# Side-chain substitutions in a minibinder against a Pseudomonas cupin protein

Target, a Pseudomonas cupin type-2 domain-containing protein (possibly one domain of it): MKPSMLTPLFTALIALALQGCSNSASTVAIERKVLLQSSASWDSTPYTHYPYAEPQLSVLKLKIPANTQLPWHRHAMPNAAYVLSGELTIESKESGQVRRVKQGEAVAEMVNITHRGVTGEEPVELIVFYAGSEGIPLSE

Starting minibinder, 66 residues: NLEEFLAGYSPETQKDAKRQYKIQAKYLEKKLDAAGVTDPEERQAAIEKFFEKFQARVAAAHPIDQ

The two are predicted to dock like this:
Amino acid sequence: MKPSMLTPLFTALIALALQGCSNSASTVAIERKVLLQSSASWDSTPYTHYPYAEPQLSVLKLKIPANTQLPWHRHAMPNAAYVLSGELTIESKESGQVRRVKQGEAVAEMVNITHRGVTGEEPVELIVFYAGSEGIPLSE
Amino acid sequence: NLEEFLAGYSPETQKDAKRQYKIQAKYLEKKLDAAGVTDPEERQAAIEKFFEKFQARVAAAHPIDQ
Repeated sequence: MKPSMLTPLFTALIALALQGCSNSASTVAIERKVLLQSSASWDSTPYTHYPYAEPQLSVLKLKIPANTQLPWHRHAMPNAAYVLSGELTIESKESGQVRRVKQGEAVAEMVNITHRGVTGEEPVELIVFYAGSEGIPLSE
Repeated sequence: NLEEFLAGYSPETQKDAKRQYKIQAKYLEKKLDAAGVTDPEERQAAIEKFFEKFQARVAAAHPIDQ
């Protein structure tokens, strides 16, 4: 008499139970949402490298009044922004391309390309992260 | 000797590296002045150390493929 038929069924039930238990036992989970992951700025210009100096991170919180056009500028390092409130429009000087960034959105900013931020009827609050280097100004 | 170092890199890398070198060298000069470093030999040693690190970073960022 051979009990081999019971062993496969028992094994299958254990596998299902373990899978189900794993799914059911997860009552608290880390919620993760990718806001930005890019190898290029918002206009599809590829990032090529970080600055050739010692890393120095900067995180700025900016409050921009309504109806404002910031000066034309550029950055020598990869940087990203996250809009806390309002809507920021980014304008490239040479191409005339624009990108609107709404509350809760992140944007891959331009490196070595002249651009500016523009606000409409609402002020804008944002966080900007710069992957910079000591001695290199954040804006030029 | 920055030109000699950069000669093997693409035109785009040469342009970007020259621009960053100029900015960083100016910053180094300001740092030395603020620290009261006036001895020419000490200043030259700092510039040489800066240039050596700069070269290493450019080479690391842009591997040459023939």

The site lay in target loops, spanning Thr48 to Glu54, Ala76 and Met77, Asn112, and Ser133 to Ile136. The binder approached it with helix 2, helix 3 and the loop residue His62. All structures and binding effects described here were computed, and none was measured. Each design was made from, and compared with, the best one so far, called the baseline.

## Arg57 to Gln and Val58 to Ala

Replacing Arg57 with Gln and Val58 with Ala in binder helix 3 was disfavored by the calculation. Arg57 had lain along target Tyr52, Ala53 and Glu54, forming a salt bridge with Glu54, while Val58 touched Tyr52. The new design could not be placed reliably. Losing the charge or the nonpolar bulk could have been responsible.

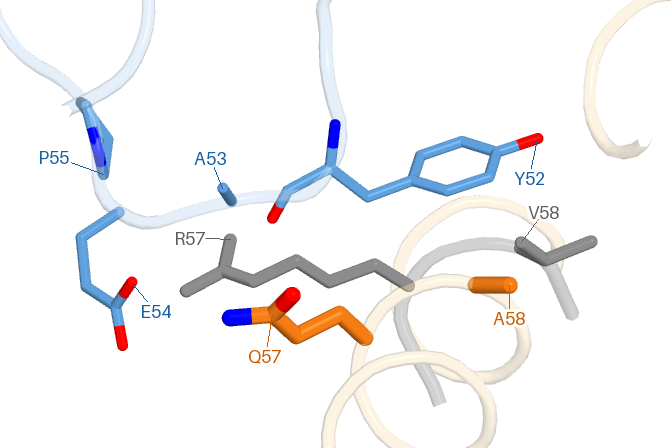
Arg57 to Gln and Val58 to Ala near target Tyr52 to Pro55, with old side chains in gray, new ones in orange and target residues in blue. Only one of the repeated predictions is pictured each time, with dashes for its possible hydrogen bonds; the text counts only contacts that most of the models share.

## Gln20 to Trp and Arg57 to Tyr

Changing binder Gln20 to Trp and Arg57 to Tyr was predicted to strengthen binding greatly. In helix 2, Gln20 had contacted target Pro51 and Tyr52. Trp20 also reached Tyr50, Ala76, Met77 and Ile136, and hydrogen-bonded to the backbone of His49 and Tyr50. Tyr57 still covered target Tyr52 to Glu54, but bonded to the Glu54 backbone in place of the salt bridge.

Both rings offer broad surfaces plus a polar group, which plausibly suited loops that mix nonpolar side chains with exposed backbone. Their separate shares of the gain were unresolved. This design became the baseline.

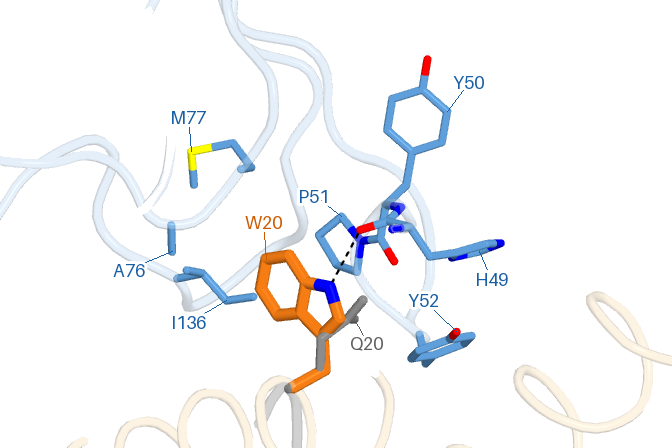
Gln20 to Trp, with the old binder laid onto the new pose, among target His49 to Tyr52, Ala76, Met77 and Ile136.

## Arg19 to Lys and Tyr57 to Arg

With binder Arg19 changed to Lys and Tyr57 returned to Arg, the modelled interface deteriorated sharply. Arg19 had hydrogen-bonded to the target Ala76 backbone, whereas Lys19 only grazed Asn112. Arg57 recovered its salt bridge with Glu54, but binder Trp20 lost contact with Met77 and Ile136. The restored charge pair was evidently not enough to offset the other changes.

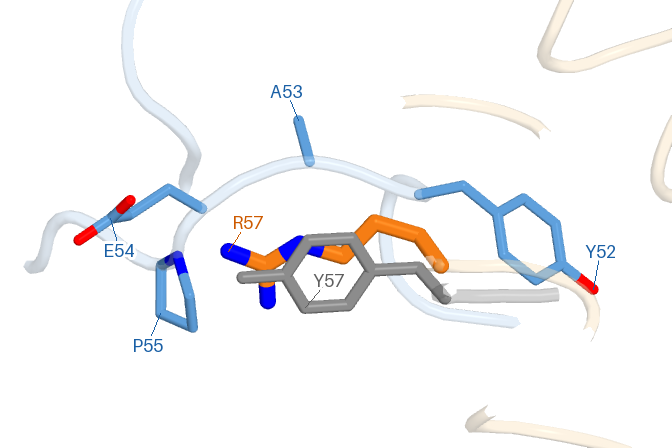
Tyr57 to Arg beside target Tyr52, Ala53, Glu54 and Pro55.

## Asp16 to Phe and Tyr57 to Ile

The design carrying Asp16 to Phe and Tyr57 to Ile ranked far lower and yielded no dependable binding geometry. Binder Asp16, in helix 2, had hydrogen-bonded to target Thr48, Tyr52 and the His49 backbone. A Phe side chain cannot make such bonds, and Ile lacks the ring and hydroxyl of Tyr57, so either change may have contributed.

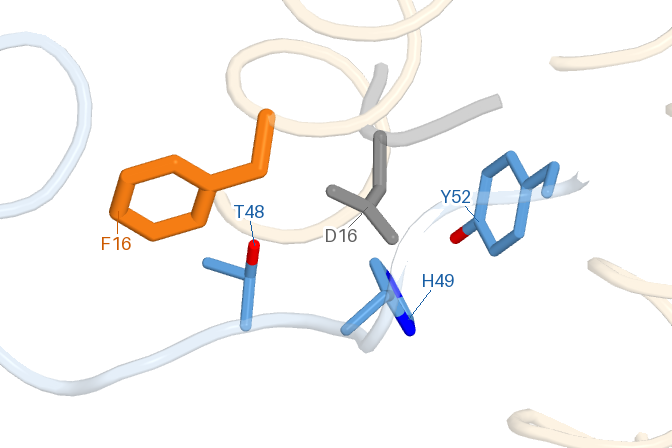
Asp16 to Phe near target Thr48, His49 and Tyr52.

## Ala61 to Phe

Substituting Phe for Ala61 in binder helix 3 weakened the modelled interaction. The ring touched the same target residues as the methyl group had, His49 and Tyr52. Elsewhere, hydrogen bonds shifted, with binder Arg19 and Trp20 losing theirs to the backbone of Ala76 and His49, respectively. The added bulk may have displaced neighbors without finding a new partner.

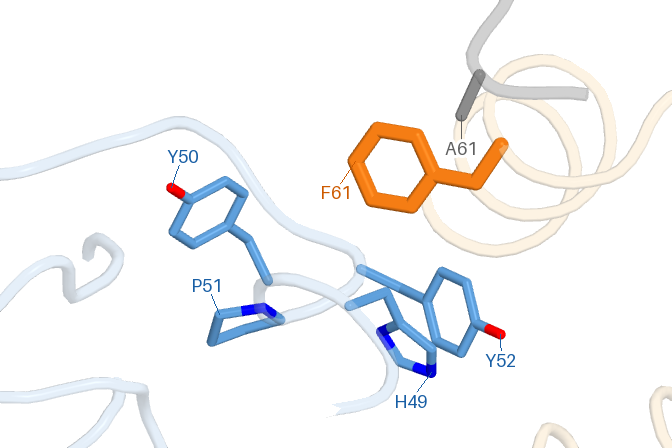
Ala61 to Phe beside target His49, Tyr50, Pro51 and Tyr52.

## Ala17 to Leu

Ala17 to Leu, in binder helix 2, was predicted to weaken binding. Leu made fuller contact with target Tyr52, which Ala had only brushed. However, binder Asp16 lost its hydrogen bond to Tyr52, and Arg19 and Trp20 again lost backbone bonds. Filling this space apparently cost more in the surroundings than it gained locally.

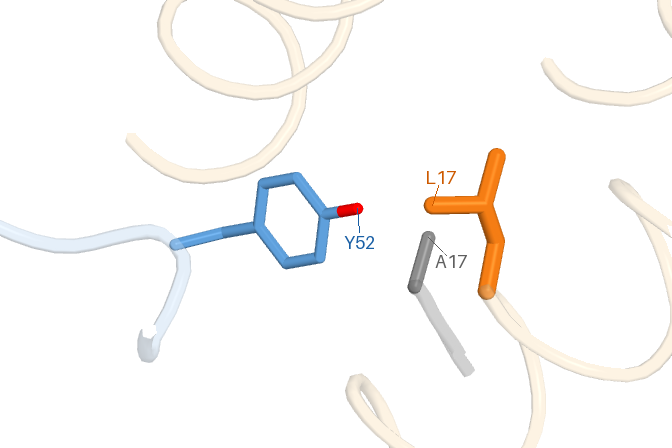
Ala17 to Leu next to target Tyr52.

## His62 to Tyr

The calculation strongly disfavored changing binder His62 to Tyr. From the loop after helix 3, His62 had both rested against target Tyr52 and hydrogen-bonded to it. No credible complex emerged with Tyr, perhaps because its longer side chain could not put a polar group where the imidazole nitrogen had been.

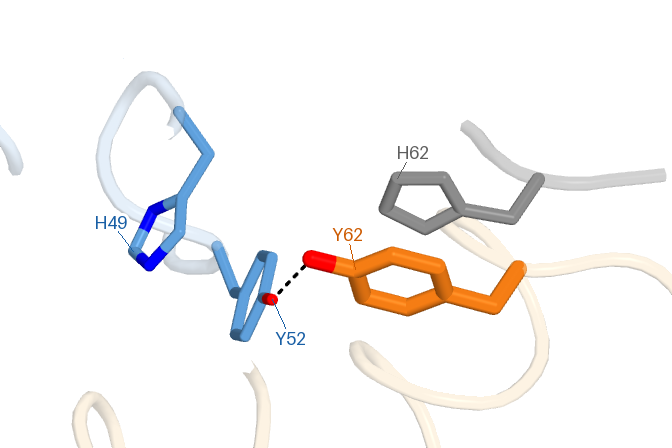
His62 to Tyr near target His49 and Tyr52.

## Asp16 to Gly

When binder Asp16 was replaced by Gly, the design ranked lower. The hydrogen bonds to target Thr48, His49 and Tyr52 disappeared, leaving only marginal contact with the last two. This single substitution suggested that the carboxylate was useful, although Gly may also have destabilized the helix.

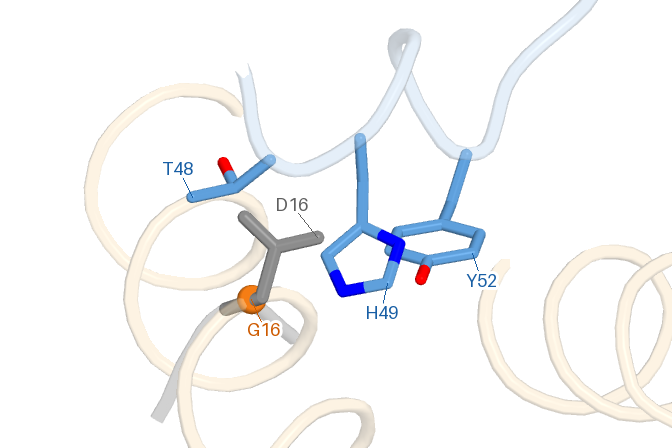
Asp16 to Gly near target Thr48, His49 and Tyr52.

## Val58 to Phe

Enlarging binder Val58 to Phe made the modelled interaction weaker. Both side chains contacted only target Tyr52. As with Leu17, the bonds from binder Asp16 to Tyr52, Arg19 to Ala76 and Trp20 to His49 were lost despite new contacts elsewhere, suggesting that there was little spare room around the target ring.

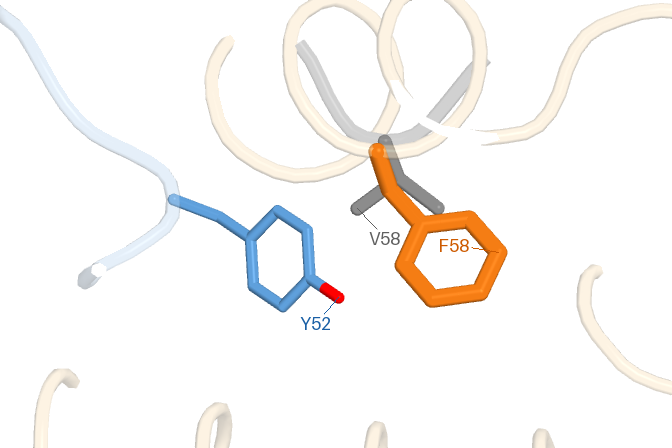
Val58 to Phe against target Tyr52.

## Arg19 to Lys and Tyr57 to Leu

Combining Arg19 to Lys with Tyr57 to Leu in the binder was predicted to weaken binding substantially, and the pose became uncertain. Leu is nonpolar but cannot reproduce the flat face of Tyr57 or hydrogen-bond through its side chain to target Glu54. Because Lys also replaced the Arg that bonded to Ala76, the loss could not be assigned to one position.

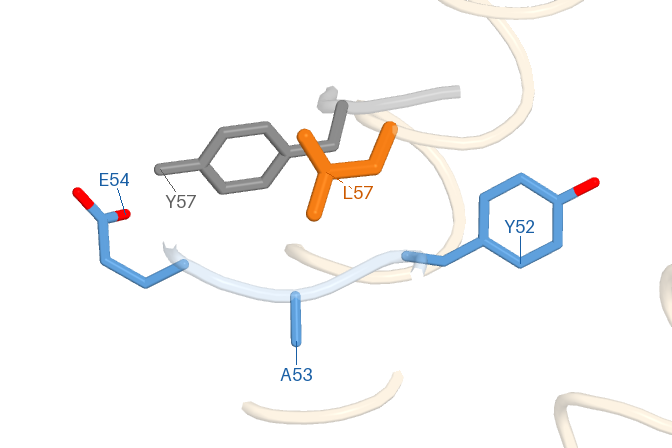
Tyr57 to Leu beside target Tyr52, Ala53 and Glu54.

## Tyr57 to Gly

On its own, binder Tyr57 to Gly ranked far below the baseline. Contact with target Ala53 and Glu54 vanished at this position, and Tyr52 was scarcely reached. A new salt bridge from binder Lys53 to Glu54 did not compensate. The result pointed to an important role for the Tyr side chain, with helix flexibility a possible additional cost.

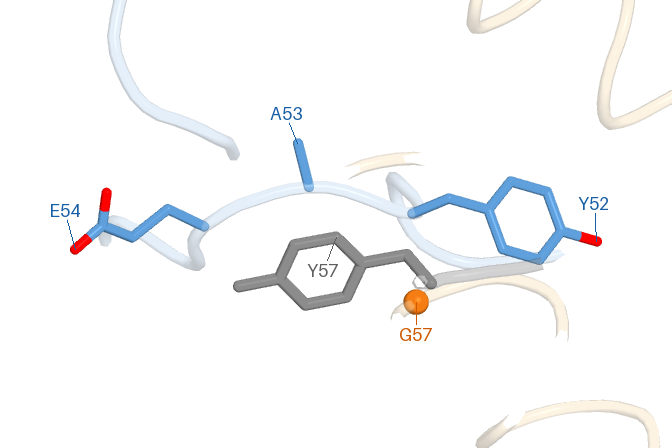
Tyr57 to Gly beside target Tyr52, Ala53 and Glu54.

## Ile23 to Met

With Ile23 changed to Met in binder helix 2, the modelled interface improved. Ile had touched target Ala76, whereas Met reached Ile136, probably helped by its longer, flexible nonpolar chain. Hydrogen bonds also rearranged: binder Asp16 turned to the His49 side chain, and Arg19 moved from Ala76 to Asn112, coming close to the like-charged target Arg74. Met23 was carried into the new baseline.

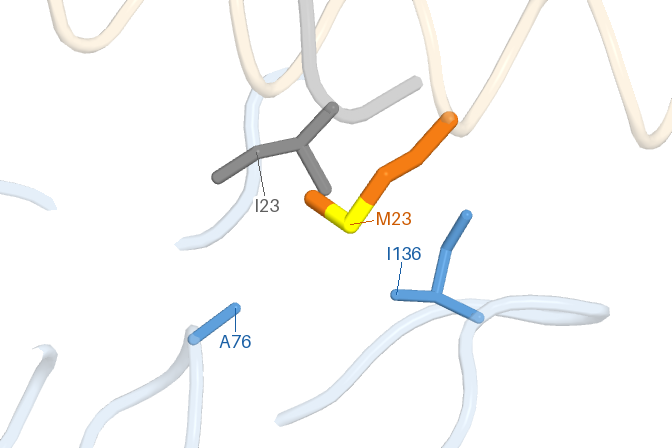
Ile23 to Met near target Ala76 and Ile136.

## Ala17 to Thr

Binder Ala17 to Thr was heavily disfavored by the calculation. Thr, like Ala, only skimmed target Tyr52, but the binder shifted and its Asp16 moved from His49 to Thr48. The local contact did not explain so large a loss. Together with Leu17, the result suggested that this position preferred a very small side chain.

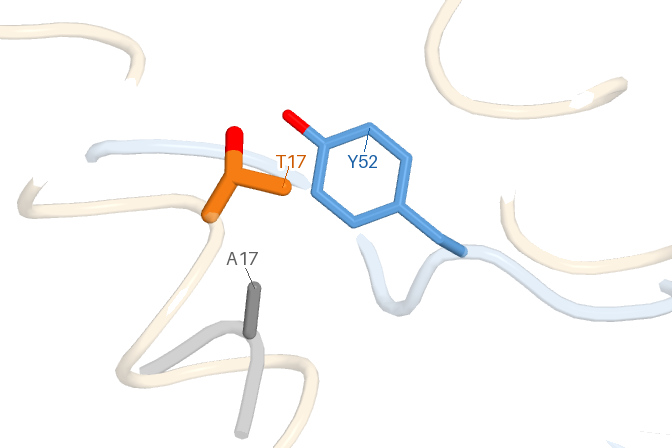
Ala17 to Thr next to target Tyr52.

## Val58 to Ile and Ala61 to Ser

The modelled interaction became much weaker with binder Val58 changed to Ile and Ala61 to Ser. Both positions still touched target Tyr52, and binder Tyr57 even gained a hydrogen bond to Glu54. The contacts therefore offered no clear explanation, and neither substitution was tested alone.

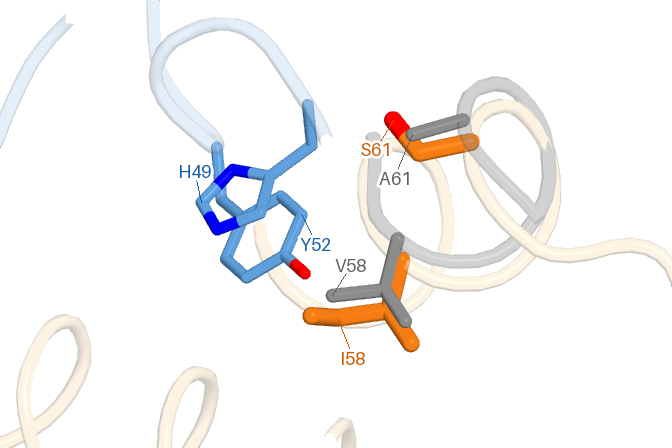
Val58 to Ile and Ala61 to Ser near target His49 and Tyr52.

## Phe54 to Met

Exchanging Phe54 for Met in binder helix 3 caused a large deterioration of the modelled interface. Phe had sat against target Tyr52, which Met hardly reached, and binder Tyr57 lost its bond to the Glu54 backbone. A rigid aromatic ring probably supported this region better than a flexible chain.

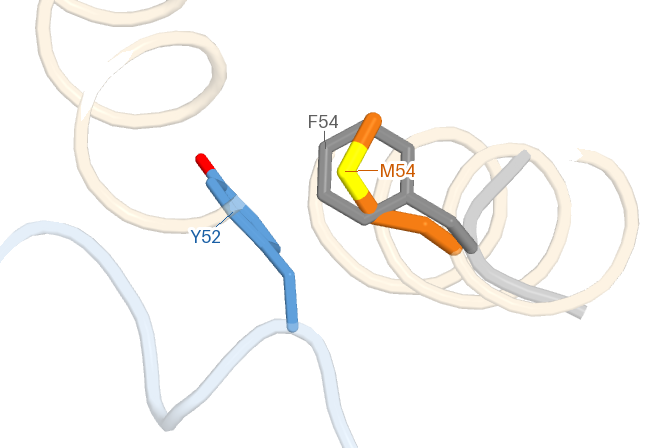
Phe54 to Met beside target Tyr52.

## Gln24 to Leu

Gln24 to Leu, in binder helix 2, was predicted to strengthen binding. Gln had hydrogen-bonded to the target Tyr52 backbone, whereas Leu made nonpolar contact with Ala53 and Ile136. Binder Arg19 settled against Asn112, losing both a salt bridge with Glu140 and its proximity to Arg74. Covering the nonpolar patch seemingly outweighed the lost polar bonds, and Leu24 was retained.

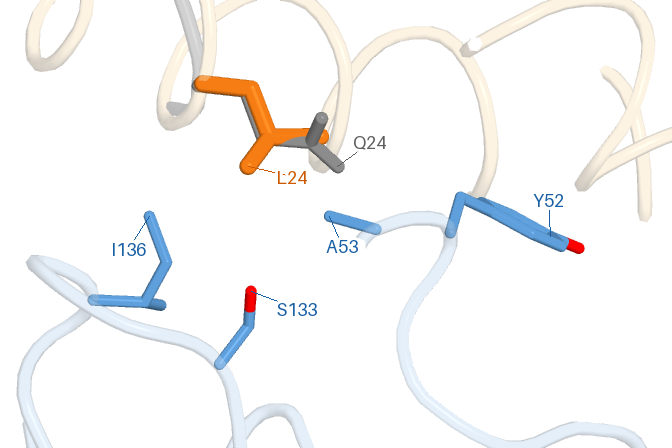
Gln24 to Leu among target Tyr52, Ala53, Ser133 and Ile136.

## Final design and preferences of the site

The best design combined Gln20 to Trp, Ile23 to Met, Gln24 to Leu and Arg57 to Tyr. It ranked far above the start, with a confidently predicted interface.

Final sequence: NLEEFLAGYSPETQKDAKRWYKMLAKYLEKKLDAAGVTDPEERQAAIEKFFEKFQAYVAAAHPIDQ

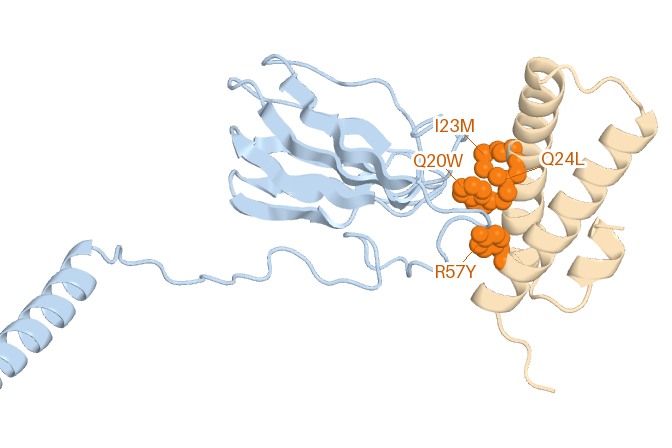
The whole final complex, with the target in pale blue, the binder in pale orange and side chains that differ from the start as orange spheres.

The predictions favored a close fit around target Tyr52. On the binder, this meant aromatic Phe54 and Tyr57, the latter also bonding to the Glu54 backbone, hydrogen-bonding His62, and compact Ala17, Val58 and Ala61. They also favored nonpolar coverage of target Ala53, Ala76 and Ile136, shared among Met23, Leu24 and the broad ring of Trp20, although Trp20 was never tested alone.

Polar contacts completed the modelled interface. Binder Asp16, preferred over Gly, bonded to target His49 and Asn112, and Arg19 also bonded to Asn112. Binder Tyr27 and Lys53 engaged Glu134 and Glu54, respectively, but were never varied.

The calculations argued against adding bulk at binder positions 17, 58, 61 or 62, removing the rings at 54 or 57, or stripping the side chain from 16. Lys19 appeared only in disfavored pairs, so its own effect remained uncertain. An added salt bridge or hydrogen bond did not by itself signal stronger predicted binding.